# Reshaping a Three-Helix Minibinder Against an M67 Family Metallopeptidase

The target is an M67 family metallopeptidase from Chloroflexota, and the binder is a minibinder of 80 residues. The site poses a mixed chemical problem. Much of it is greasy, with methionine, leucine, proline and phenylalanine side chains at the surface, but acidic residues sit among them, and a neighboring loop exposes backbone polar groups. A good binder must cover the greasy parts, answer the charges and satisfy the loop, all from one small scaffold.

No assay was run: the structures are models, and every effect on binding is a computed prediction.

Target sequence: MFSINNEHKQEIISHALEENPNECCGILVGKDGVVDKVRRMTNTAASPYRYDMDPSELMNILDSEYENSENELVAIYHSHTHSEAYPSDTDVRLAPTSFFPDAFYILVSLLDKDNPDVRSFRIEDGIVKEEELGID

Starting binder sequence: MNPKELEEASRLVAILFEEFRQLRKAFRNSHTGEGRREVKRLKPIVEKYAKELRPYAEGNSNIQLLLGMADILLAMIDAQ

The predicted pose of the binder on its target:
Amino acid sequence: MFSINNEHKQEIISHALEENPNECCGILVGKDGVVDKVRRMTNTAASPYRYDMDPSELMNILDSEYENSENELVAIYHSHTHSEAYPSDTDVRLAPTSFFPDAFYILVSLLDKDNPDVRSFRIEDGIVKEEELGID
Amino acid sequence: MNPKELEEASRLVAILFEEFRQLRKAFRNSHTGEGRREVKRLKPIVEKYAKELRPYAEGNSNIQLLLGMADILLAMIDAQ
Repeated sequence: MFSINNEHKQEIISHALEENPNECCGILVGKDGVVDKVRRMTNTAASPYRYDMDPSELMNILDSEYENSENELVAIYHSHTHSEAYPSDTDVRLAPTSFFPDAFYILVSLLDKDNPDVRSFRIEDGIVKEEELGID
Repeated sequence: MNPKELEEASRLVAILFEEFRQLRKAFRNSHTGEGRREVKRLKPIVEKYAKELRPYAEGNSNIQLLLGMADILLAMIDAQ
């Protein structure tokens, strides 16, 4: 079971709301399967329908987290501005070429901006498996 | 991308990422003799797999992201 604390969840929600109407993206980093922090990233696509990460930004974040805390990537998150918190056909299609094959996918839906939905998944062999998102 | 191409691309992604991680670690230690030797050993390996992966990059943001990181690291090493 994958879990985050309430502060992590609220940080992801805040990021999504701040970037709306564009999608937001970012990563969760930690050690030994325990999430330490949320790292916001810039959506270089600047789009309400997709996100792209910047390779320089990602490389710098991963280096800093490793050097300072020995943190590694645990999860990738992005928001859906006009759809449910569920991996898109594109997310599923791209999953096999992810270089973080063991990462959890966290989706935030802003269909209801007053009550954003946050769900977590693994994508294995084209199959979406929802993981219960535990709050500590 | 057809299933065989996807399988090969996925294999190359996994290999390149691991070699990239090792090269980046070696580069951080390149002020030492051990680090410099590891950079010399790993640089051509990362170059090889990046070259093999590049034909799969069009339309694939995950592959583009990994190649982007690898290209940046290789450029930093060349500027040394």

In the starting model, two binder helices did most of the work. On helix 1, L6 and S10 met the target's P96, V13 lay against T97 and F99, F17 covered F99 and F100, and F20 touched M59. Farther along, R24 and R28 both formed salt bridges with the target's D63. On helix 3, N62 and I63 met the loop around T97, while L65, L66, M69 and I72 covered a greasy stretch that included P55, M59 and F99. The binder's N60, in the loop before helix 3, reached L94 and T97. This was the first working design.

## R to H at position 24

The first mutant changed R to H at position 24, on helix 1, and was predicted to be tolerated, with no clear change. R24 had packed against the target's M59 and D63 and formed a salt bridge with D63. H24 kept the packing but lost the salt bridge, while the binder's R28 packed more closely on D63. Perhaps R28 supplied enough positive charge near that acid by itself. R24 stayed in the working design.

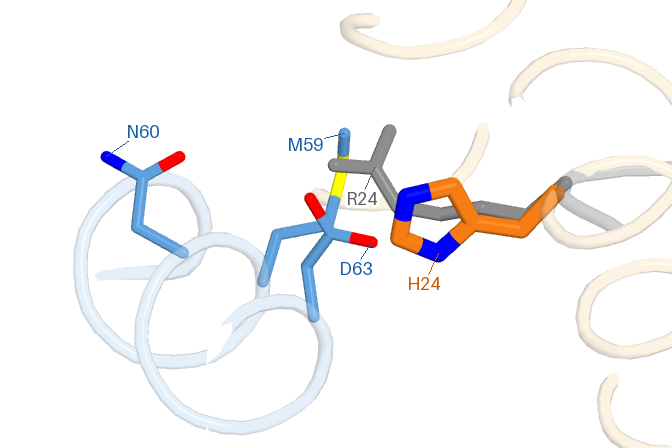
R to H at position 24, with the old side chain in gray, the new one in orange and the target's M59, N60 and D63 in blue. Here and below, any dashes link polar atoms that lie close in one sampled model; the text goes by what most predictions agree on, which may be fewer bonds.

## L to F at position 65

Position 65 lies on helix 3, and this mutation put F in place of L. It was predicted to be strongly damaging. L65 had packed on the target's M53, P55, L58 and F99; F65 kept all four and added D54, while the binder's R24 lost its packing on M59. More contact did not mean a better predicted binder, possibly because the larger ring fitted this spot poorly. L65 was kept.

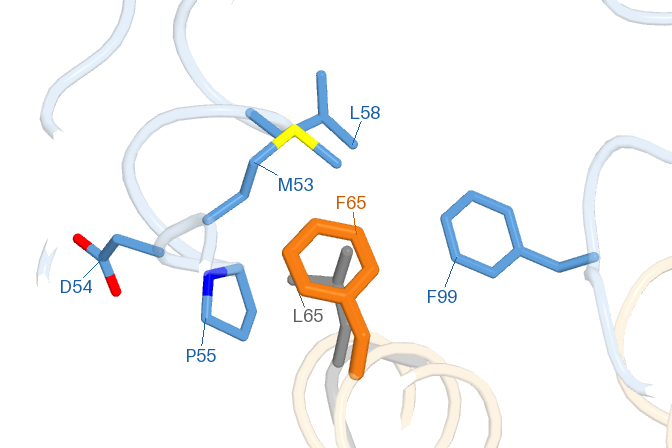
L to F at position 65, shown with the target's M53, D54, P55, L58 and F99.

## L to M at position 65

The next mutant tried M at the same position, a longer and more flexible side chain than L. It scored far below the working design. Like F65, M65 held on to M53, P55, L58 and F99 and gained D54. The contact list therefore does not explain the loss, though a side chain longer than leucine may again have been hard to accommodate. The working design did not change.

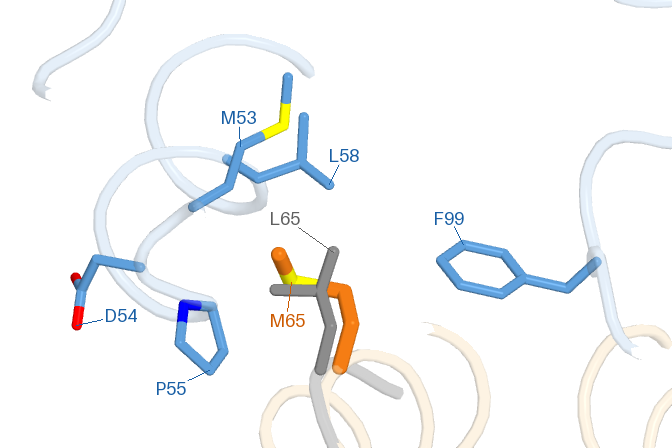
L to M at position 65, shown with the target's M53, D54, P55, L58 and F99.

## S to E at position 10

On helix 1, S became E at position 10. The mutant was computed to be about equal to the working design. The S10 side chain had hydrogen-bonded to the backbone of the target's P96; E10 packed against P96 instead. One kind of contact may have made up for the other. With no gain predicted, S10 remained.

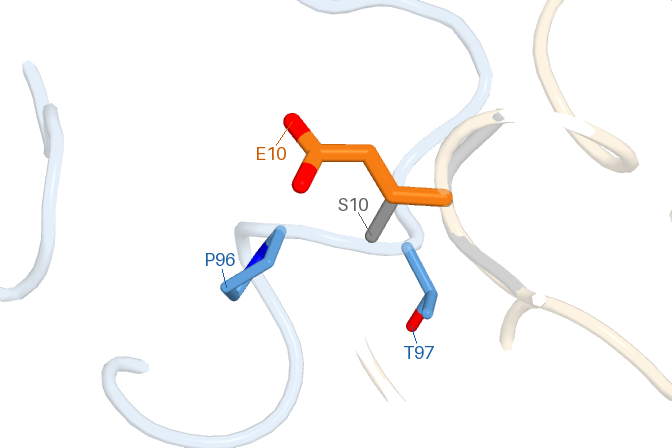
S to E at position 10, shown with the target's P96 and T97.

## N to L at position 60

This mutation replaced N with L at position 60, in the loop leading into helix 3. It was predicted to be neutral. N60 had packed on the target's L94 and hydrogen-bonded to T97, whereas L60 made only slight contact with R93, L94 and T97. The polar contact was lost without a predicted penalty, so it probably contributed little. N60 stayed.

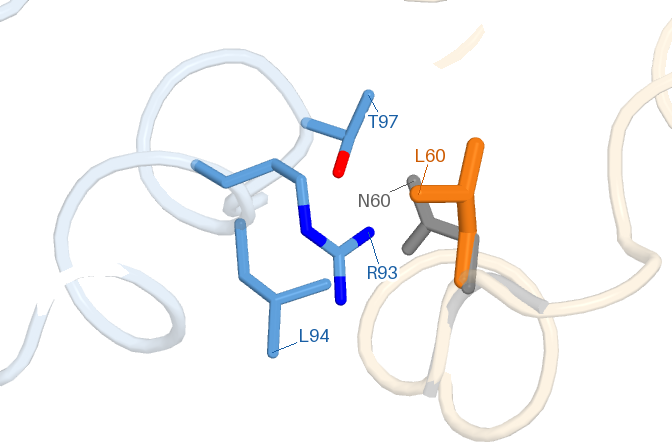
N to L at position 60, shown with the target's R93, L94 and T97.

## L to I at position 65

A third mutant at position 65 swapped L for I, which has the same number of carbons but branches differently. It was expected to hurt binding, though less severely than F or M had been. I65 still packed on the target's M53 and F99 but no longer on P55 or L58. Here the loss of greasy contact offers a plausible reason. L65 was carried forward once more.

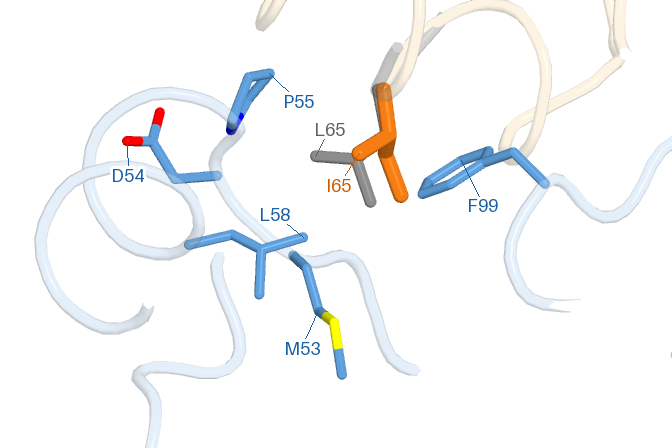
L to I at position 65, shown with the target's M53, D54, P55, L58 and F99.

## I to A at position 72

Toward the far end of the helix 3 contact surface, I was cut back to A at position 72. The result was a poorer predicted binder. I72 had packed on the target's P55, S56 and M59; A72 only grazed S56 and M59, and the binder's F17 lost its contact with F100. The small alanine side chain probably left too little greasy surface against the target. The working design kept I72.

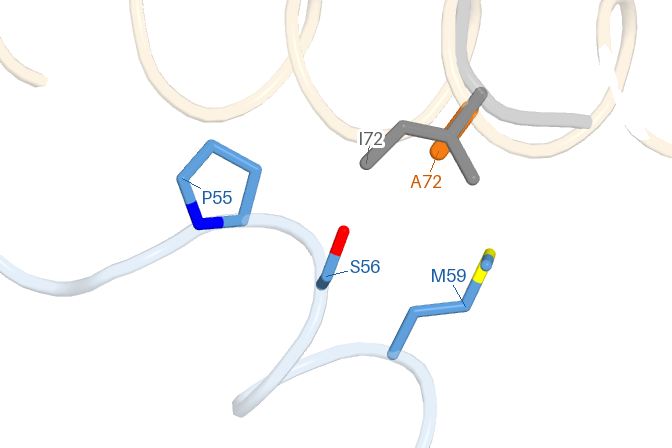
I to A at position 72, shown with the target's P55, S56 and M59.

## S to H at position 61

At the start of helix 3, S was exchanged for H at position 61. This mutant ranked level with the working design, within what the prediction could separate. S61 had made only light contact with the target's D52 and L94. H61 hydrogen-bonded to D52 and to the backbone of Y51, and packed on Y51 and L94. Those added contacts brought no predicted advantage, and the model does not show why. S61 was retained.

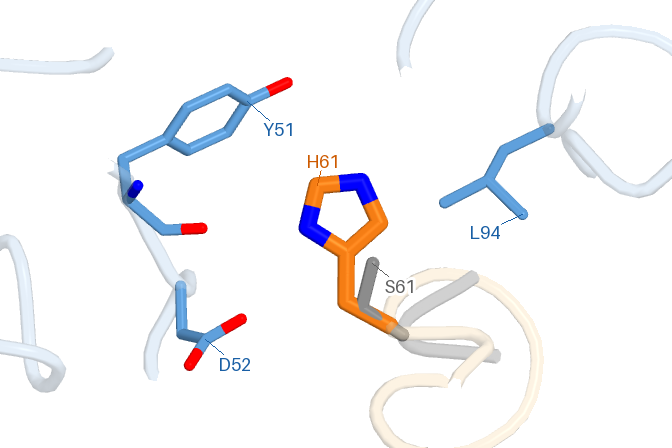
S to H at position 61, shown with the target's Y51, D52 and L94.

## F to K at position 20

The mutation at position 20, on helix 1, turned F into K. It was computed to be highly unfavorable. F20 had packed on the target's M59, and K20 made no lasting contact with the target at all. Changes also appeared farther off: the binder's L6 and S10 lost their contacts with P96, and V13 lost T97, although N62 gained packing on P96. A charged side chain is a poor substitute for a greasy one beside methionine, which may account for part of the loss. F20 stayed in place.

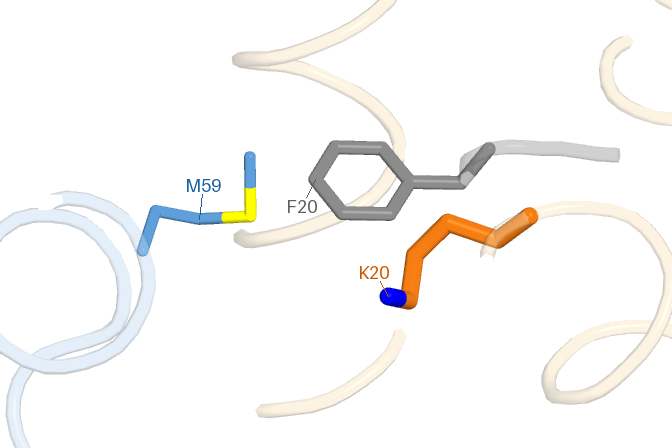
F to K at position 20, shown with the target's M59.

## F to Y at position 20

The same position was next changed from F to Y, which keeps the aromatic ring and adds a hydroxyl group. This mutant scored above the working design and replaced it. The contacts do not explain the gain: F20 had packed on the target's M59, while Y20 touched it only lightly. From here on, every mutant carried Y20.

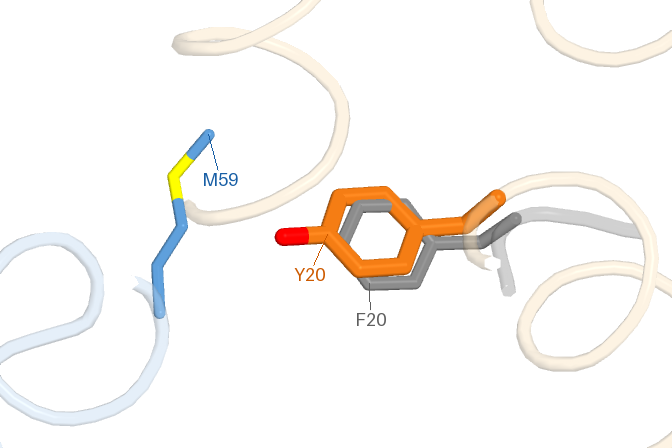
F to Y at position 20, shown with the target's M59.

## R to Q at position 24

Position 24 was revisited in the Y20 background, this time with R changed to Q. The mutation was predicted to be advantageous, and Q24 joined Y20 in the working design. R24 had packed on the target's M59 and D63 and held a salt bridge with D63; Q24 kept only the packing on D63. The lost contacts cannot explain an improvement. They do fit the earlier result with H in suggesting that a positive charge was not needed at this position.

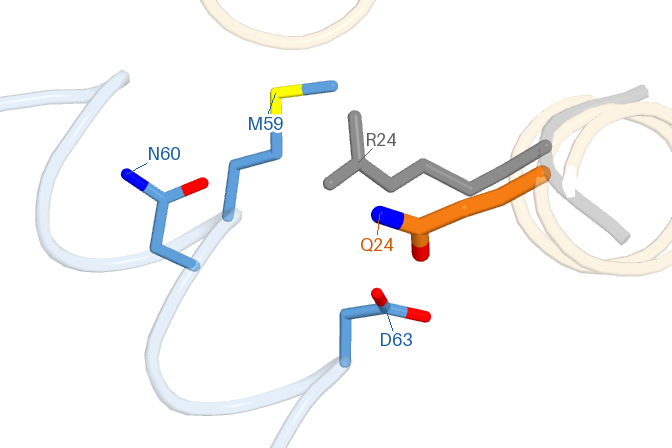
R to Q at position 24, shown with the target's M59, N60 and D63.

## F to L at position 17

On helix 1, F gave way to L at position 17. A large loss was predicted. F17 had packed on the target's F99 and F100, but L17 reached only F99, while the binder's R28 gained packing on Y66. Leucine is smaller and lacks an aromatic ring, so it probably covered this pair of phenylalanines less well. F17 was kept.

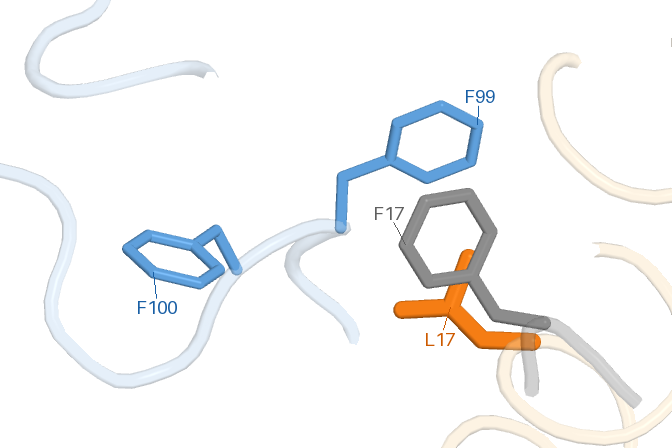
F to L at position 17, shown with the target's F99 and F100.

## S to W at position 61

Position 61 returned with a much larger replacement, W for S. The mutant was a poorer predicted binder. S61 had lightly touched the target's D52 and L94; W61 packed on L94 and lost D52. That small exchange does not clearly account for the drop. S61 stayed in the working design.

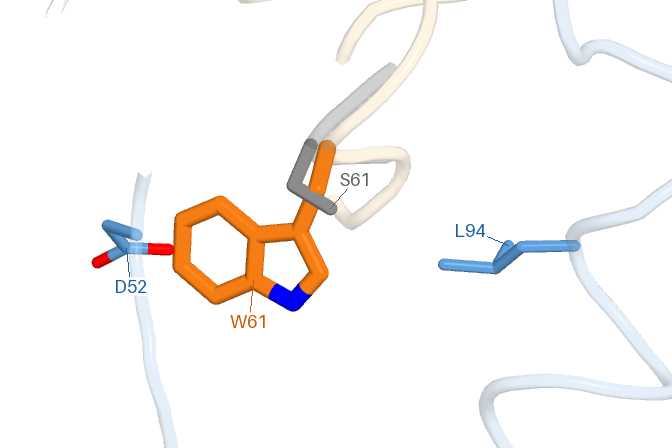
S to W at position 61, shown with the target's D52 and L94.

## N to D at position 60

In the loop before helix 3, N was changed to D at position 60. The predicted effect was negligible. D60 kept the packing on the target's L94 and the hydrogen bond to T97, and also packed on T97. Elsewhere, the backbone of the binder's G59 hydrogen-bonded to R93, and M76 packed on M59. Even with these additions, the mutant did not displace the working design.

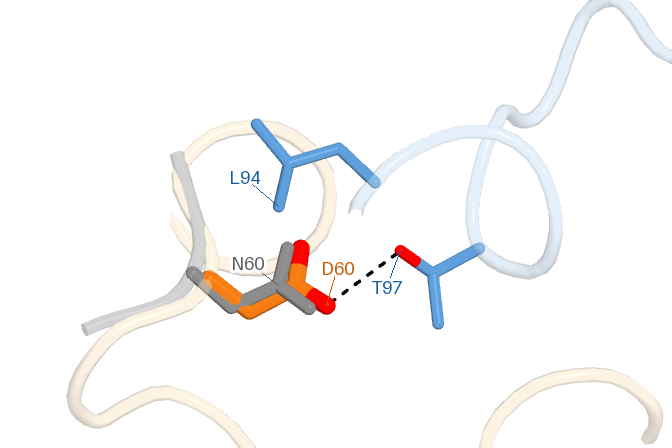
N to D at position 60, shown with the target's L94 and T97.

## E to G at position 34

This mutation replaced E with G at position 34, on helix 2. It was computed to be neither favorable nor unfavorable. Neither side chain had a lasting contact with the target, which is consistent with the flat result. E34 remained.

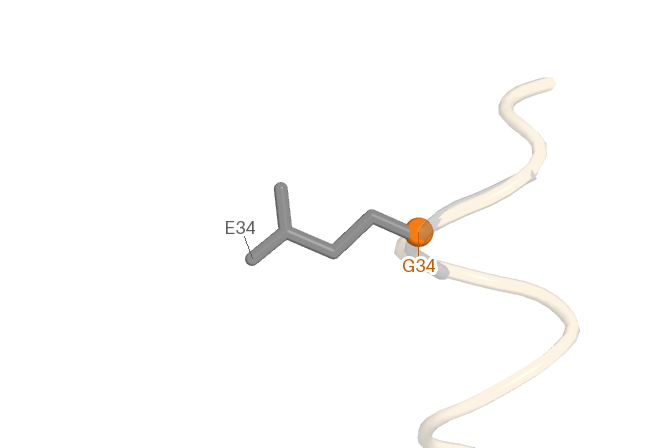
E to G at position 34, where no target residue is close enough to be drawn.

## F to Y at position 17

Position 17 was tested again, now with F changed to Y. The mutant was predicted to be tolerated, on a par with the working design. Y17 packed on the target's F99 and F100 just as F17 had. Keeping an aromatic ring here seems to have preserved what L lost. F17 was still the residue carried forward.

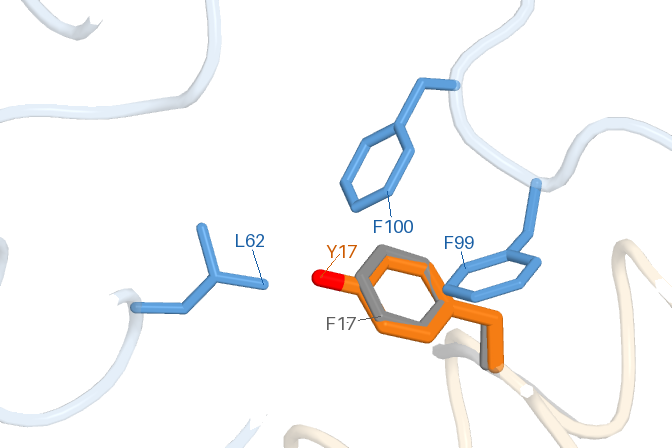
F to Y at position 17, shown with the target's L62, F99 and F100.

## N to L at position 62

Near the start of helix 3, N was replaced by L at position 62. This was predicted to be severely damaging. The N62 side chain had hydrogen-bonded to the backbone of the target's L94 and packed on T97 and S98. L62 packed on L94 and F99 instead. L65 gained P96, but L6 and S10 lost their contacts with P96, and V13 lost F99. Leucine's side chain cannot form a hydrogen bond, a likely part of the cost. N62 was retained.

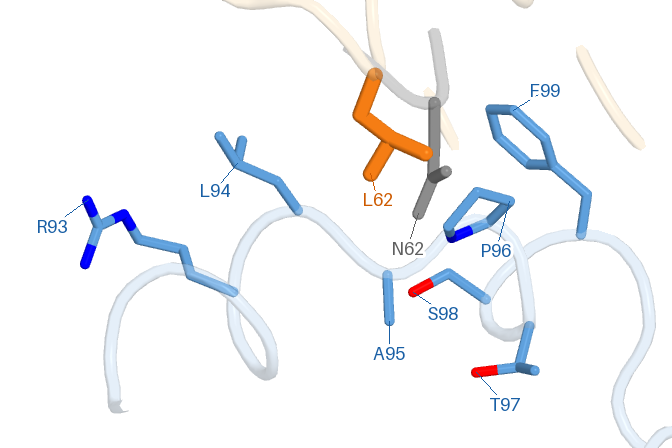
N to L at position 62, shown with the target's R93, L94, A95, P96, T97, S98 and F99.

## The final design

The best design overall was the starting binder with two mutations, F to Y at position 20 and R to Q at position 24. Together they were predicted to make it a far better binder than the start, and the model of its interface was a confident one. R28 now formed salt bridges with the target's D63 and E67, while the helix 3 contacts with the greasy surface remained.

Final binder sequence: MNPKELEEASRLVAILFEEYRQLQKAFRNSHTGEGRREVKRLKPIVEKYAKELRPYAEGNSNIQLLLGMADILLAMIDAQ

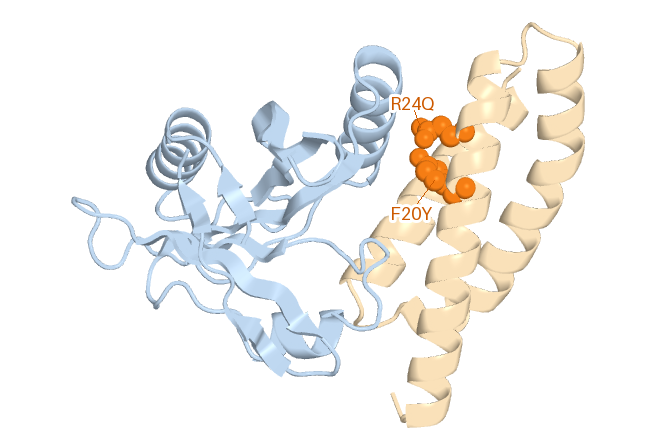
The whole final complex, with the target in pale blue, the binder in pale orange, and the side chains at positions 20 and 24 as orange spheres.

## What this target wants from a binder

The predictions favor a well-fitted greasy core. At binder position 65, leucine was the best of the four residues tried against the target's M53, P55, L58 and F99; phenylalanine and methionine kept those contacts and still fared far worse, so fit seems to matter more than the amount of contact. Position 72 favors isoleucine over alanine beside P55, S56 and M59. Position 17 favors an aromatic side chain against F99 and F100, with phenylalanine and tyrosine about equal and leucine much poorer.

At the loop, position 62 favors asparagine, whose side chain can bond to the backbone of L94, over leucine. Not every polar contact carries such weight: position 10 tolerated the loss of its hydrogen bond, and position 60 accepted leucine or aspartate without clear gain or loss. Position 61 tolerated histidine, but tryptophan was predicted to hurt.

Near M59 and D63, the predictions favor tyrosine at position 20 and warn against lysine. At position 24, histidine was neutral and glutamine helped, though they were tried in different backgrounds, so their ranking is uncertain. Neither case supports a need for arginine there, perhaps because R28 already faces the acidic residues. The contacts do not explain why Y20 and Q24 helped, so both are better treated as leads to test than as rules.